# Fitting a minibinder to a Flavobacteriales methyltransferase

The surface covered by the binder in this study belonged to a SAM-dependent methyltransferase from Flavobacteriales. It consisted of strands rich in aromatic and aliphatic side chains, together with nearby helices and loops carrying many charged residues. Every structure and every verdict on binding here came from computation, and none from experiment.

Target sequence, possibly a single domain: MNKTLLNIEIQNFIQKNINSDTSDLLLKGIPFETIDSKLIIEQIEAKKRCQKKLPTWFQAENIYYPNKLNIEQTSSETTAKYKANLITGDSLIDLTGGFGVDAYFFSKRIKQVTHCEINLELSEIVNHNIKILNTTNIKCLNESGIEVLKHADKPFDWIYIDPSRRDDSKQKFFYSQIVSPT

Starting binder: DDDDDDKAIIVVPTKGSPNQYQVIFIFNNDDDDDDDDDDDDDDIEELEKLVKLVIKIYDDLVERAEKKKRKK

Co-folded model of the target and the binder:
């Protein structure tokens, strides 16, 4: 995570140029010598990708955006809200945390959410962004969710897995609805 | 094509029994699921293996937590 991108002048430039042609911006030269212009272009393009899918992040100031794959693999806010409305409780662990969109909406229903992400940079991005979004009940761990679960001291009310974030290529869809037997 | 087609598994024990689980699958029923059945079977098998692993780990966690509770 390159914290120079969070400087107010760079953030203002990103916002001003959200609808600009990024190839043209790069050709004209980006006026910040403290950082590689490619990183600024990547943030502009990533923020634009989030405009419809993640309006809460898009509209917030000082969000740090992840790479294209992370944005493509994450739930939309609509889907994340739907999943969050199915549950309530004291604790949830997200074994495959990703960009933390699901964890954010779970945190409005669950007292404590644990977000597990093995990629250090993505875990740092999520930890920063949840602070920007005024969320205090998400614990970000840069660890394998399976390993966190193996070594936990207490059970969780909910265990959340998004298997698409564990596979790199298979976009197969199937439907199953299972109600727990009593 | 970059929309909300995430798969999700939510596993929780119900109160009253440690071997009861609530599993919620949330998947998109896109029309593209007419592909080869063999591919679908492989994805389902991997998902089942993951769910079984998580359940095994969780059962161990619950048992460890209950043993600590009895010792106190």
């Amino acid at each position: 995570m390159n914290k120079t991108l969070l400087n107010i002048e760079i953030q203002n430039f990103i916002q001003k140029n959200i609808n600009s042609d990024t190839s043209d911006l790069l050709l004209k030269g980006i006026p910040f010598e403290t950082i590689d212009s490619k990183l600024i272009i990547e943030q502009i393009e990533a923020k634009k990708r989030c405009q419809k899918k993640l309006p809460t992040w898009f509209q917030a100031e000082n969000i740090y955006y992840p790479n294209k794959l992370n944005i493509e693999q994450t739930s939309s806010e609509t889907t994340a809200k739907y999943k969050a409305n199915l549950i309530t409780g004291d604790s949830l662990i997200d074994l495959t945390g990703g960009f933390g969109v699901d964890a954010y909406f779970f945190s409005k229903r669950i007292k404590q959410v644990t977000h597990c992400e093995i990629n250090l940079e993505l875990s740092e991005i999520v930890n920063h962004n949840i602070k920007i979004l005024n969320t205090t009940n998400i614990k970000c761990l840069n660890e394998s969710g399976i390993e966190v679960l193996k070594h936990a001291d207490k059970p969780f009310d909910w265990i959340y897995i998004d298997p698409s974030r564990r596979d790199d290529s298979k976009q197969k869809f199937f439907y199953s609805q299972i109600v727990s037997p009593t | 094509d970059d929309d909300d087609d995430d798969k999700a598994i939510i596993v929780v024990p119900t109160k009253g029994s440690p071997n009861q689980y609530q599993v919620i699958f949330i998947f998109n029923n896109d029309d593209d699921d007419d592909d080869d059945d063999d591919d679908d079977d492989d994805d389902i098998e991997e998902l089942e293996k993951l769910v079984k692993l998580v359940i095994k780990i969780y059962d161990d966690l619950v048992e460890r937590a209950e043993k600590k509770k009895r010792k106190k």

The 72-residue minibinder contained two strands and a helix. A script chose the replacements, and each mutant was compared with the parent sequence, meaning the best design up to that point. Replacements always refer to the binder.

## 1. K7I, I10L and V12T

Together, K7I, I10L and V12T in the first strand were computed to be favorable. The starting binder could not be placed reliably on the target, but this mutant could. Its L10 sat among target I87, F106, W158 and Y160, a hydrophobic cluster suited to leucine. Binder T12 lay against target W158 and hydrogen-bonded to the D157 backbone, which a valine side chain cannot do. Binder I7 only grazed target residues 162–164. No replacement could be credited alone, and all three were carried forward.

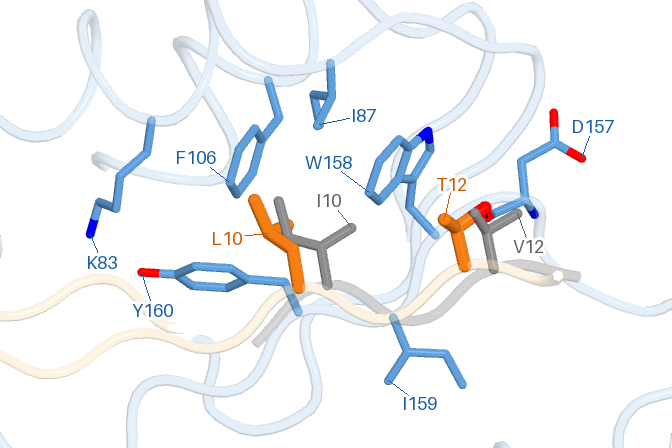
I10L and V12T, with old side chains in gray, new ones in orange, and target residues including I87, F106, D157 and W158 in blue. Throughout, dashed lines are the polar contacts of just the one model drawn; the discussion ignores those that don't recur across predictions.

## 2. L10W

L10W was predicted to destabilize the complex. Leucine had fitted against target I87, F106, W158 and Y160, whereas tryptophan left the binder's position uncertain. The indole ring was probably too bulky for this cluster, and leucine stayed.

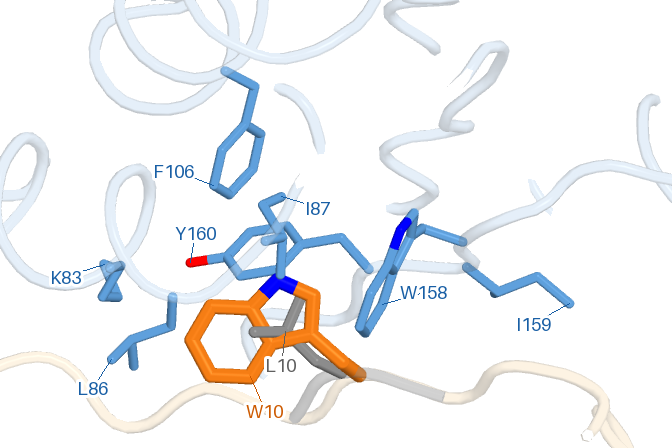
L10W beside target I87, F106, W158 and Y160.

## 3. D1E, L10V and V54I

The combination of D1E, L10V and V54I was computed to be unfavorable and was dropped. Binder D1 had made no lasting contact, but L10 had occupied the hydrophobic cluster and V54, in the helix, had met target L95, I159 and I161. The mutant had no dependable placement. Shortening one side chain or enlarging the other may have spoiled the fit.

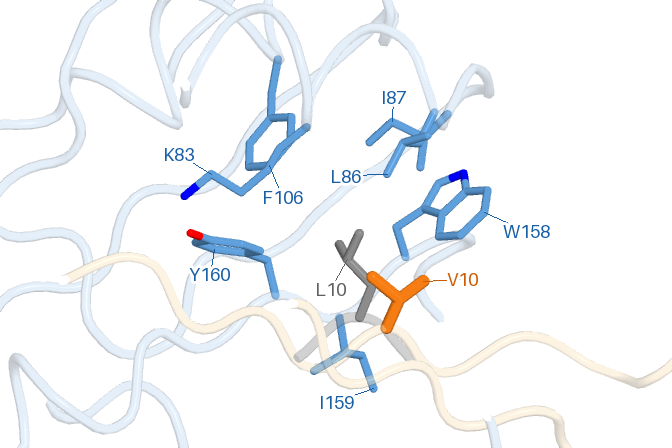
L10V among target L86, I87, F106, W158 and Y160.

## 4. N28A, L50K and I55F

N28A, L50K and I55F were predicted to destabilize the complex greatly. In the parent sequence, N28 on the second strand had brushed target S169 and Q171, L50 had brushed target I161, and I55 had rested on target V179 and P181. No clear arrangement survived, perhaps because of the charge or bulk added to the helix, and the mutant was discarded.

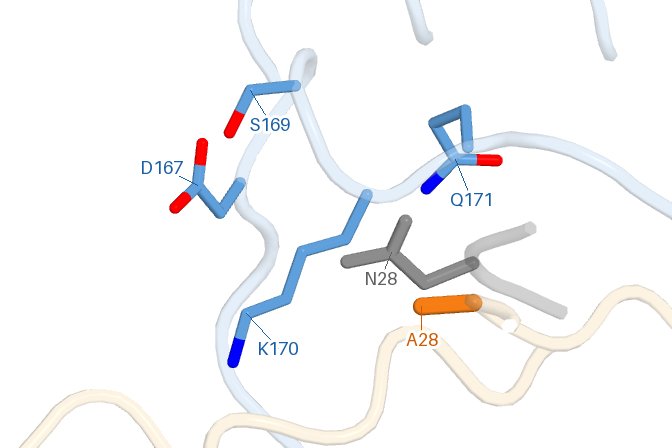
N28A with target D167, S169, K170 and Q171.

## 5. V23N, L61V and R64Q

The mutant bearing V23N, L61V and R64Q was computed to be strongly unfavorable and was set aside. Binder V23 had paired its backbone with target Q177 and leaned on V179. In the helix, L61 had covered target A152, K154 and P155, while R64 had hydrogen-bonded to the target backbone at K150 and A152. The mutant could not be positioned with confidence, and any of the three changes might have been responsible.

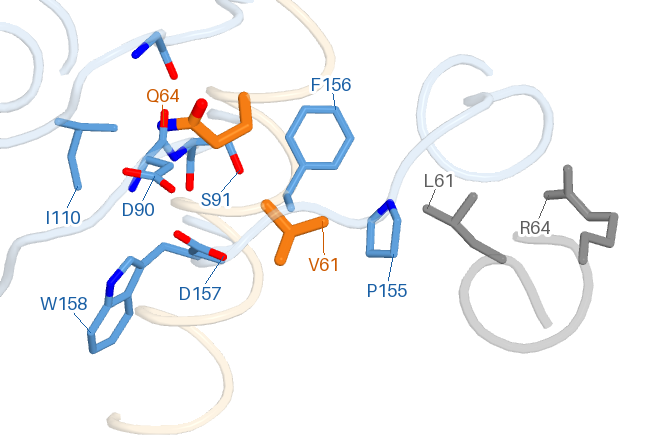
L61V and R64Q, with the mutant laid onto the earlier design's pose, and target residues including P155, F156, D157 and W158.

## 6. I26K

On its own, I26K was predicted to destabilize the complex severely. This second-strand isoleucine had lain against K83 and L86 on a target helix, and with lysine no reliable binding mode emerged. Loss of nonpolar contact was a likely cause, possibly compounded by repulsion from target K83. Isoleucine was retained.

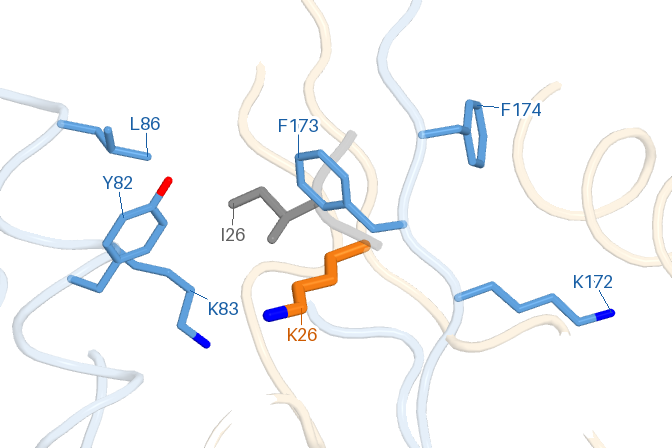
I26K near target Y82, K83, L86 and F174.

## 7. I9V, Y21F and I26Q

I9V, Y21F and I26Q were computed to be highly unfavorable as a group, so the parent sequence stood. Binder I9 and Y21 had formed backbone hydrogen bonds with target I161 and V179, respectively, and Y21 had also touched target P181. The mutant's placement was unresolved. A second polar replacement of binder I26 was consistent with a need for hydrophobicity there, although the other changes may have contributed.

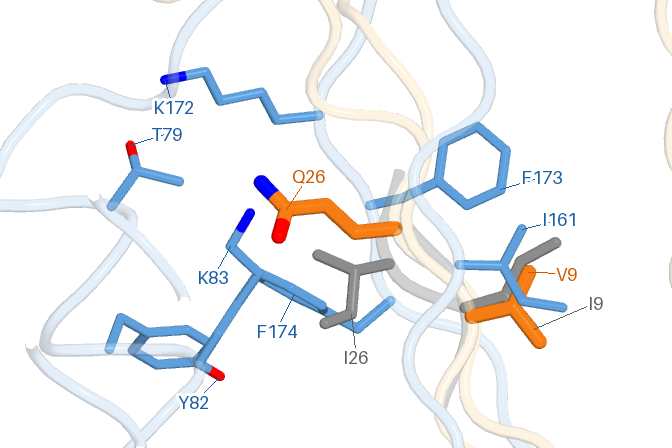
I26Q and I9V with target Y82, K83, I161 and F174.

## 8. I55L, L61I and R64I

The helix replacements I55L, L61I and R64I were predicted to destabilize the complex sharply and were not kept. The old residues had engaged target V179, P181 and the stretch from K150 to P155, but the mutant found no convincing position. Isoleucine cannot supply arginine's side-chain hydrogen bonds, and exchanging leucine with isoleucine moves a branch point. Either effect could have mattered.

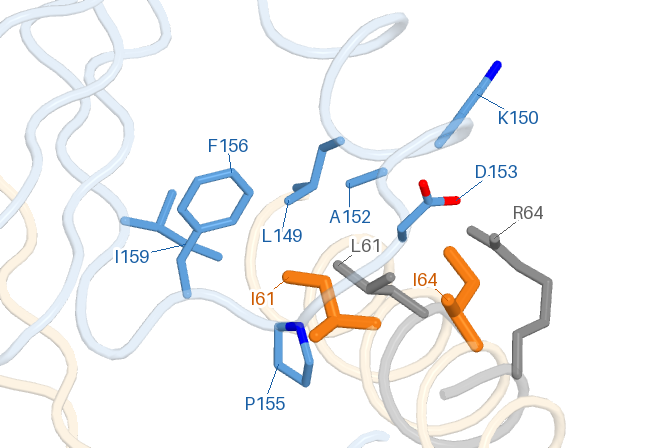
L61I and R64I, with the mutant laid onto the earlier design's pose, beside target K150, A152 and P155.

## 9. Y58H

Y58H, in the helix, was predicted to stabilize the complex substantially and joined the parent sequence. Like tyrosine, histidine nestled against target P155, F156 and I159 and hydrogen-bonded to the F156 backbone. Elsewhere, binder N28 gained contact with target K172, while binder I9 lost its packing against target I161. The smaller ring may have fitted more comfortably, but the contacts did not explain so large a gain.

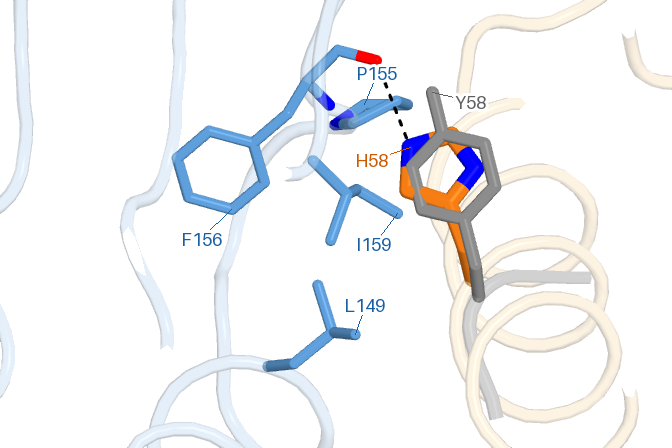
Y58H against target L149, P155, F156 and I159.

## 10. F27L

F27L was computed to be essentially neutral and was not adopted. Leucine preserved the second strand's backbone hydrogen bond to target F173 but gave up the ring's contacts with target F173 and Y175. That aromatic packing therefore appeared dispensable.

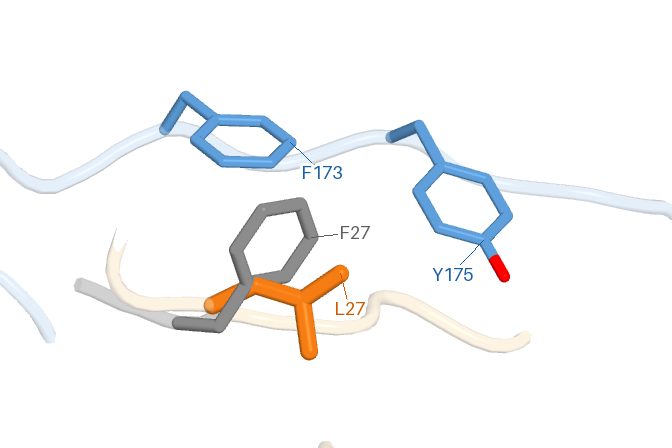
F27L alongside target F173 and Y175.

## 11. D1N, D5E and F27L

With D1N, D5E and F27L, predicted stability hardly moved, and the parent sequence remained. Binder position 1 still skimmed target E72. In the same loop, position 5 traded packing and a hydrogen bond with target S164 for a faint contact with R166. Binder L27 again paired with the backbone of target F173, this time resting against that residue as well.

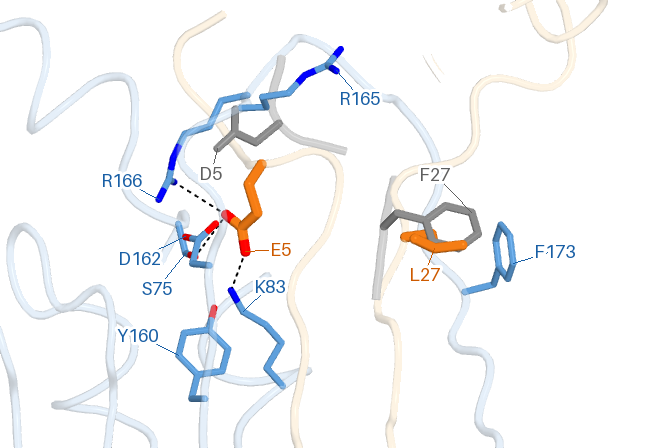
D5E and F27L, with the old binder laid onto the new pose, and target residues including R165, R166 and F173.

## 12. V23K

V23K was computed to be very unfavorable and was rejected. Lysine reached target I178 but lost valine's backbone bond to Q177 and its contact with V179. Farther away, binder L10 separated from target I87 and F106, and binder Q20 from target I178. Since V23N had also appeared in a poor mutant, this position seemed to favor a nonpolar, β-branched residue, a type well suited to strands.

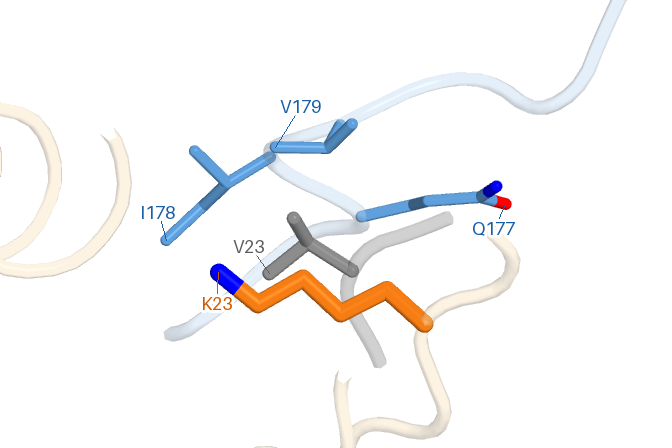
V23K next to target Q177, I178 and V179.

## 13. D1Q, D30W and I57Q

D1Q, D30W and I57Q were predicted neither to stabilize nor to destabilize the complex appreciably, and none was kept. Binder Q1 still grazed target E72, W30 forfeited a salt bridge to target K170, and Q57 held target L149 and K150 but released I146. The binder shifted, losing contacts that included its Y21 backbone bond to target V179. Gains such as binder L53 meeting target I146 may have compensated.

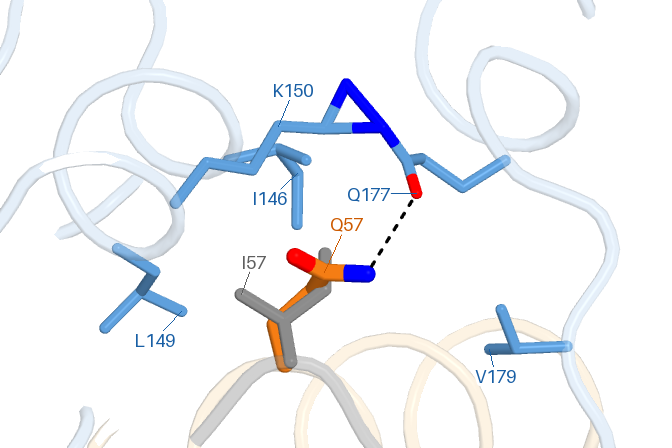
I57Q with target I146, L149 and K150.

## 14. V11S, T12I and Q22F

The strand replacements V11S, T12I and Q22F were predicted to destabilize the complex greatly and went no further. The binder adopted a different pose, losing the hydrogen bonds from its positions 11 and 12 to the backbone of target I159 and D157. Position 22 left target I178 and only brushed I159. Weakened strand pairing was a plausible cause, but no replacement was tested alone.

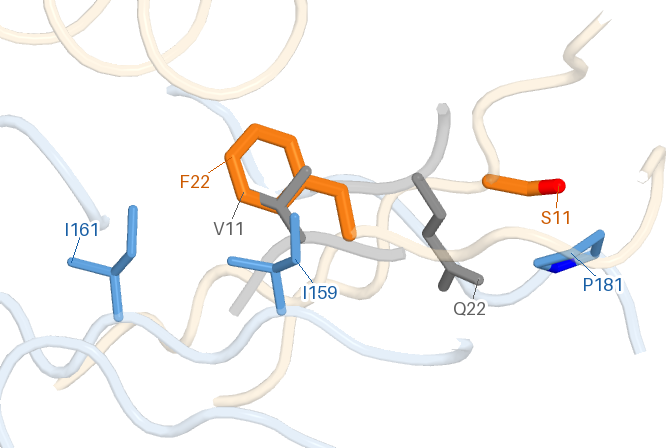
Q22F and V11S, with the old binder laid onto the new pose, and target I159, I161 and P181.

## 15. D3Y, V11L and N28A

D3Y, V11L and N28A made little computed difference, leaving the parent sequence in place. Binder position 3 exchanged a glancing contact with target R165 for one with target K53. Binder L11 kept its backbone bond to target I159 and added packing there, while A28 lost target K170 and K172. The pose shifted, and binder V23 lost its bond to target Q177. Tolerance of N28A here hinted that L50K or I55F had harmed mutant 4.

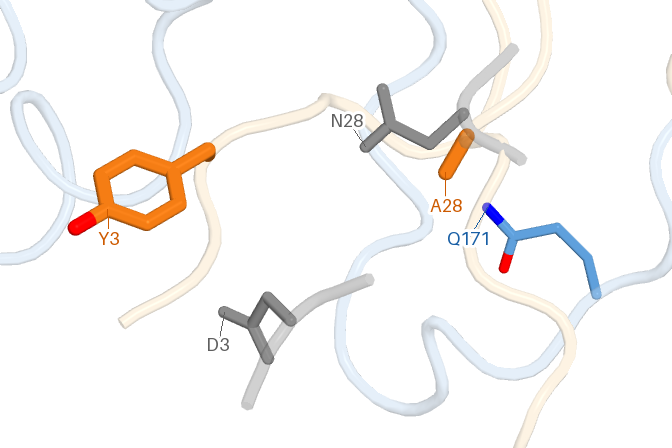
D3Y and N28A, with the old binder laid onto the new pose, and target Q171.

## 16. I55M

I55M left predicted stability about level and was not carried forward. Flexible, nonpolar methionine covered target V179 and P181 as isoleucine had. Binder V23, F25 and D59 lost their packing against target V179, Q177 and P181, respectively, at no evident cost.

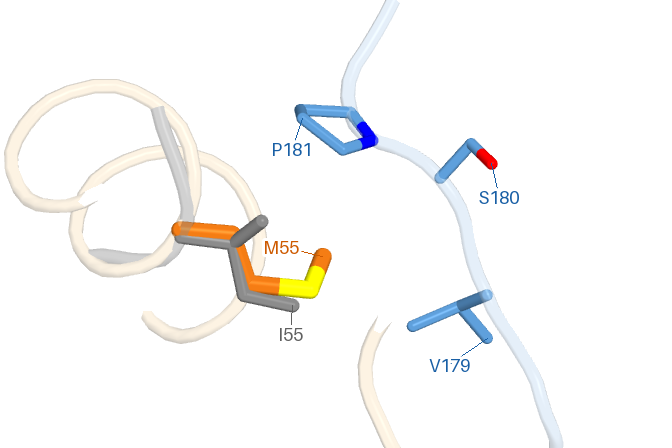
I55M beside target V179, S180 and P181.

## 17. A8L, D30Y and K56W

A8L, D30Y and K56W were computed to be strongly unfavorable and were discarded. Binder A8 had sat against target Y160, which leucine only skimmed. Binder Y30 met target Q171 in place of the K170 salt bridge, and position 56 stayed out of contact. Binder D4 gained target T79, but L10, I24 and N29 each lost a target interaction. Because mutant 13 had tolerated losing the salt bridge, crowding at position 8 was a reasonable suspect.

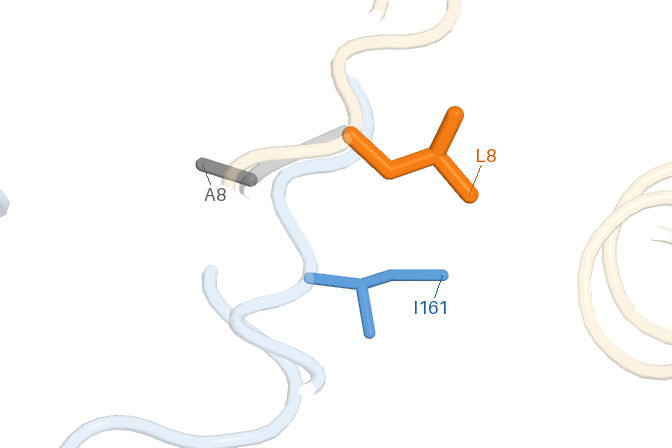
A8L, with the old binder laid onto the new pose, and target I161.

## 18. D6I, A8G and V11I

D6I, A8G and V11I were predicted to stabilize the complex, and all were kept. In the binder's opening loop, D6 had grazed target R166, whereas I6 settled against the nonpolar ring of target P163. Binder G8 traded alanine's packing on target Y160 for light contacts with K83 and residues 160–163. Binder I11 retained the backbone bond to target I159, and the I7 backbone gained a hydrogen bond to target K83. Glycine may have allowed a closer approach, but the gain belonged to the group.

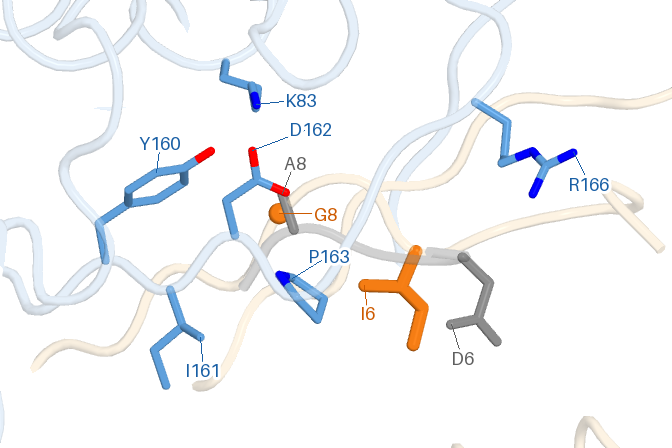
A8G and D6I with target K83, Y160, P163 and R166.

## What the predictions favor

Mutant 18 was the best design, carrying D6I, K7I, A8G, I10L, V11I, V12T and Y58H. It was computed to be far more favorable than the start, with a confidently modelled interface.

Final sequence: DDDDDIIGILITPTKGSPNQYQVIFIFNNDDDDDDDDDDDDDDIEELEKLVKLVIKIHDDLVERAEKKKRKK

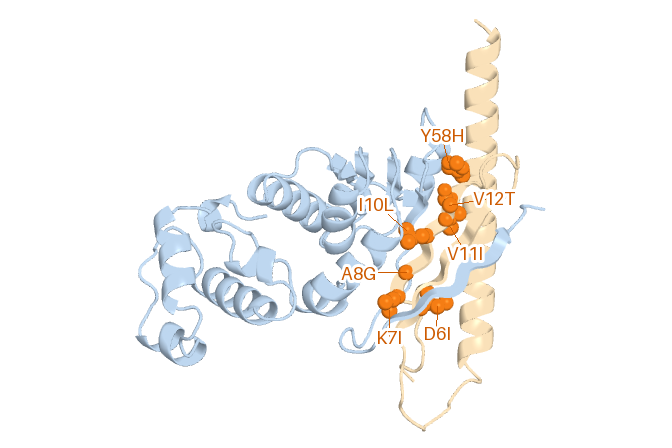
The final complex, with the target in pale blue, the binder in pale orange, and side chains that differ from the start as orange spheres.

The predictions favored backbone pairing along two target segments: binder positions 9 and 11 with target I161 and I159, and alternate binder positions from 21 to 29 with target V179 back to Q171. On the binder's strands, they preferred leucine at 10 for the hydrophobic cluster, valine at 23 and isoleucine at 26. Threonine at 12, glycine at 8 and isoleucines at 6, 7 and 11 were supported only in combination.

On the binder's helix, histidine at 58 gave the clearest single predicted gain. Around it, the best design kept nonpolar side chains at 54, 55 and 61 and a hydrogen-bonding arginine at 64. Methionine was tolerated at 55, as was leucine at strand position 27.

The predictions argued against tryptophan at 10 and lysine at 23 or 26. Less certainly, they disfavored bulk at 8 and uncharged polar side chains at 11, 23 or 26.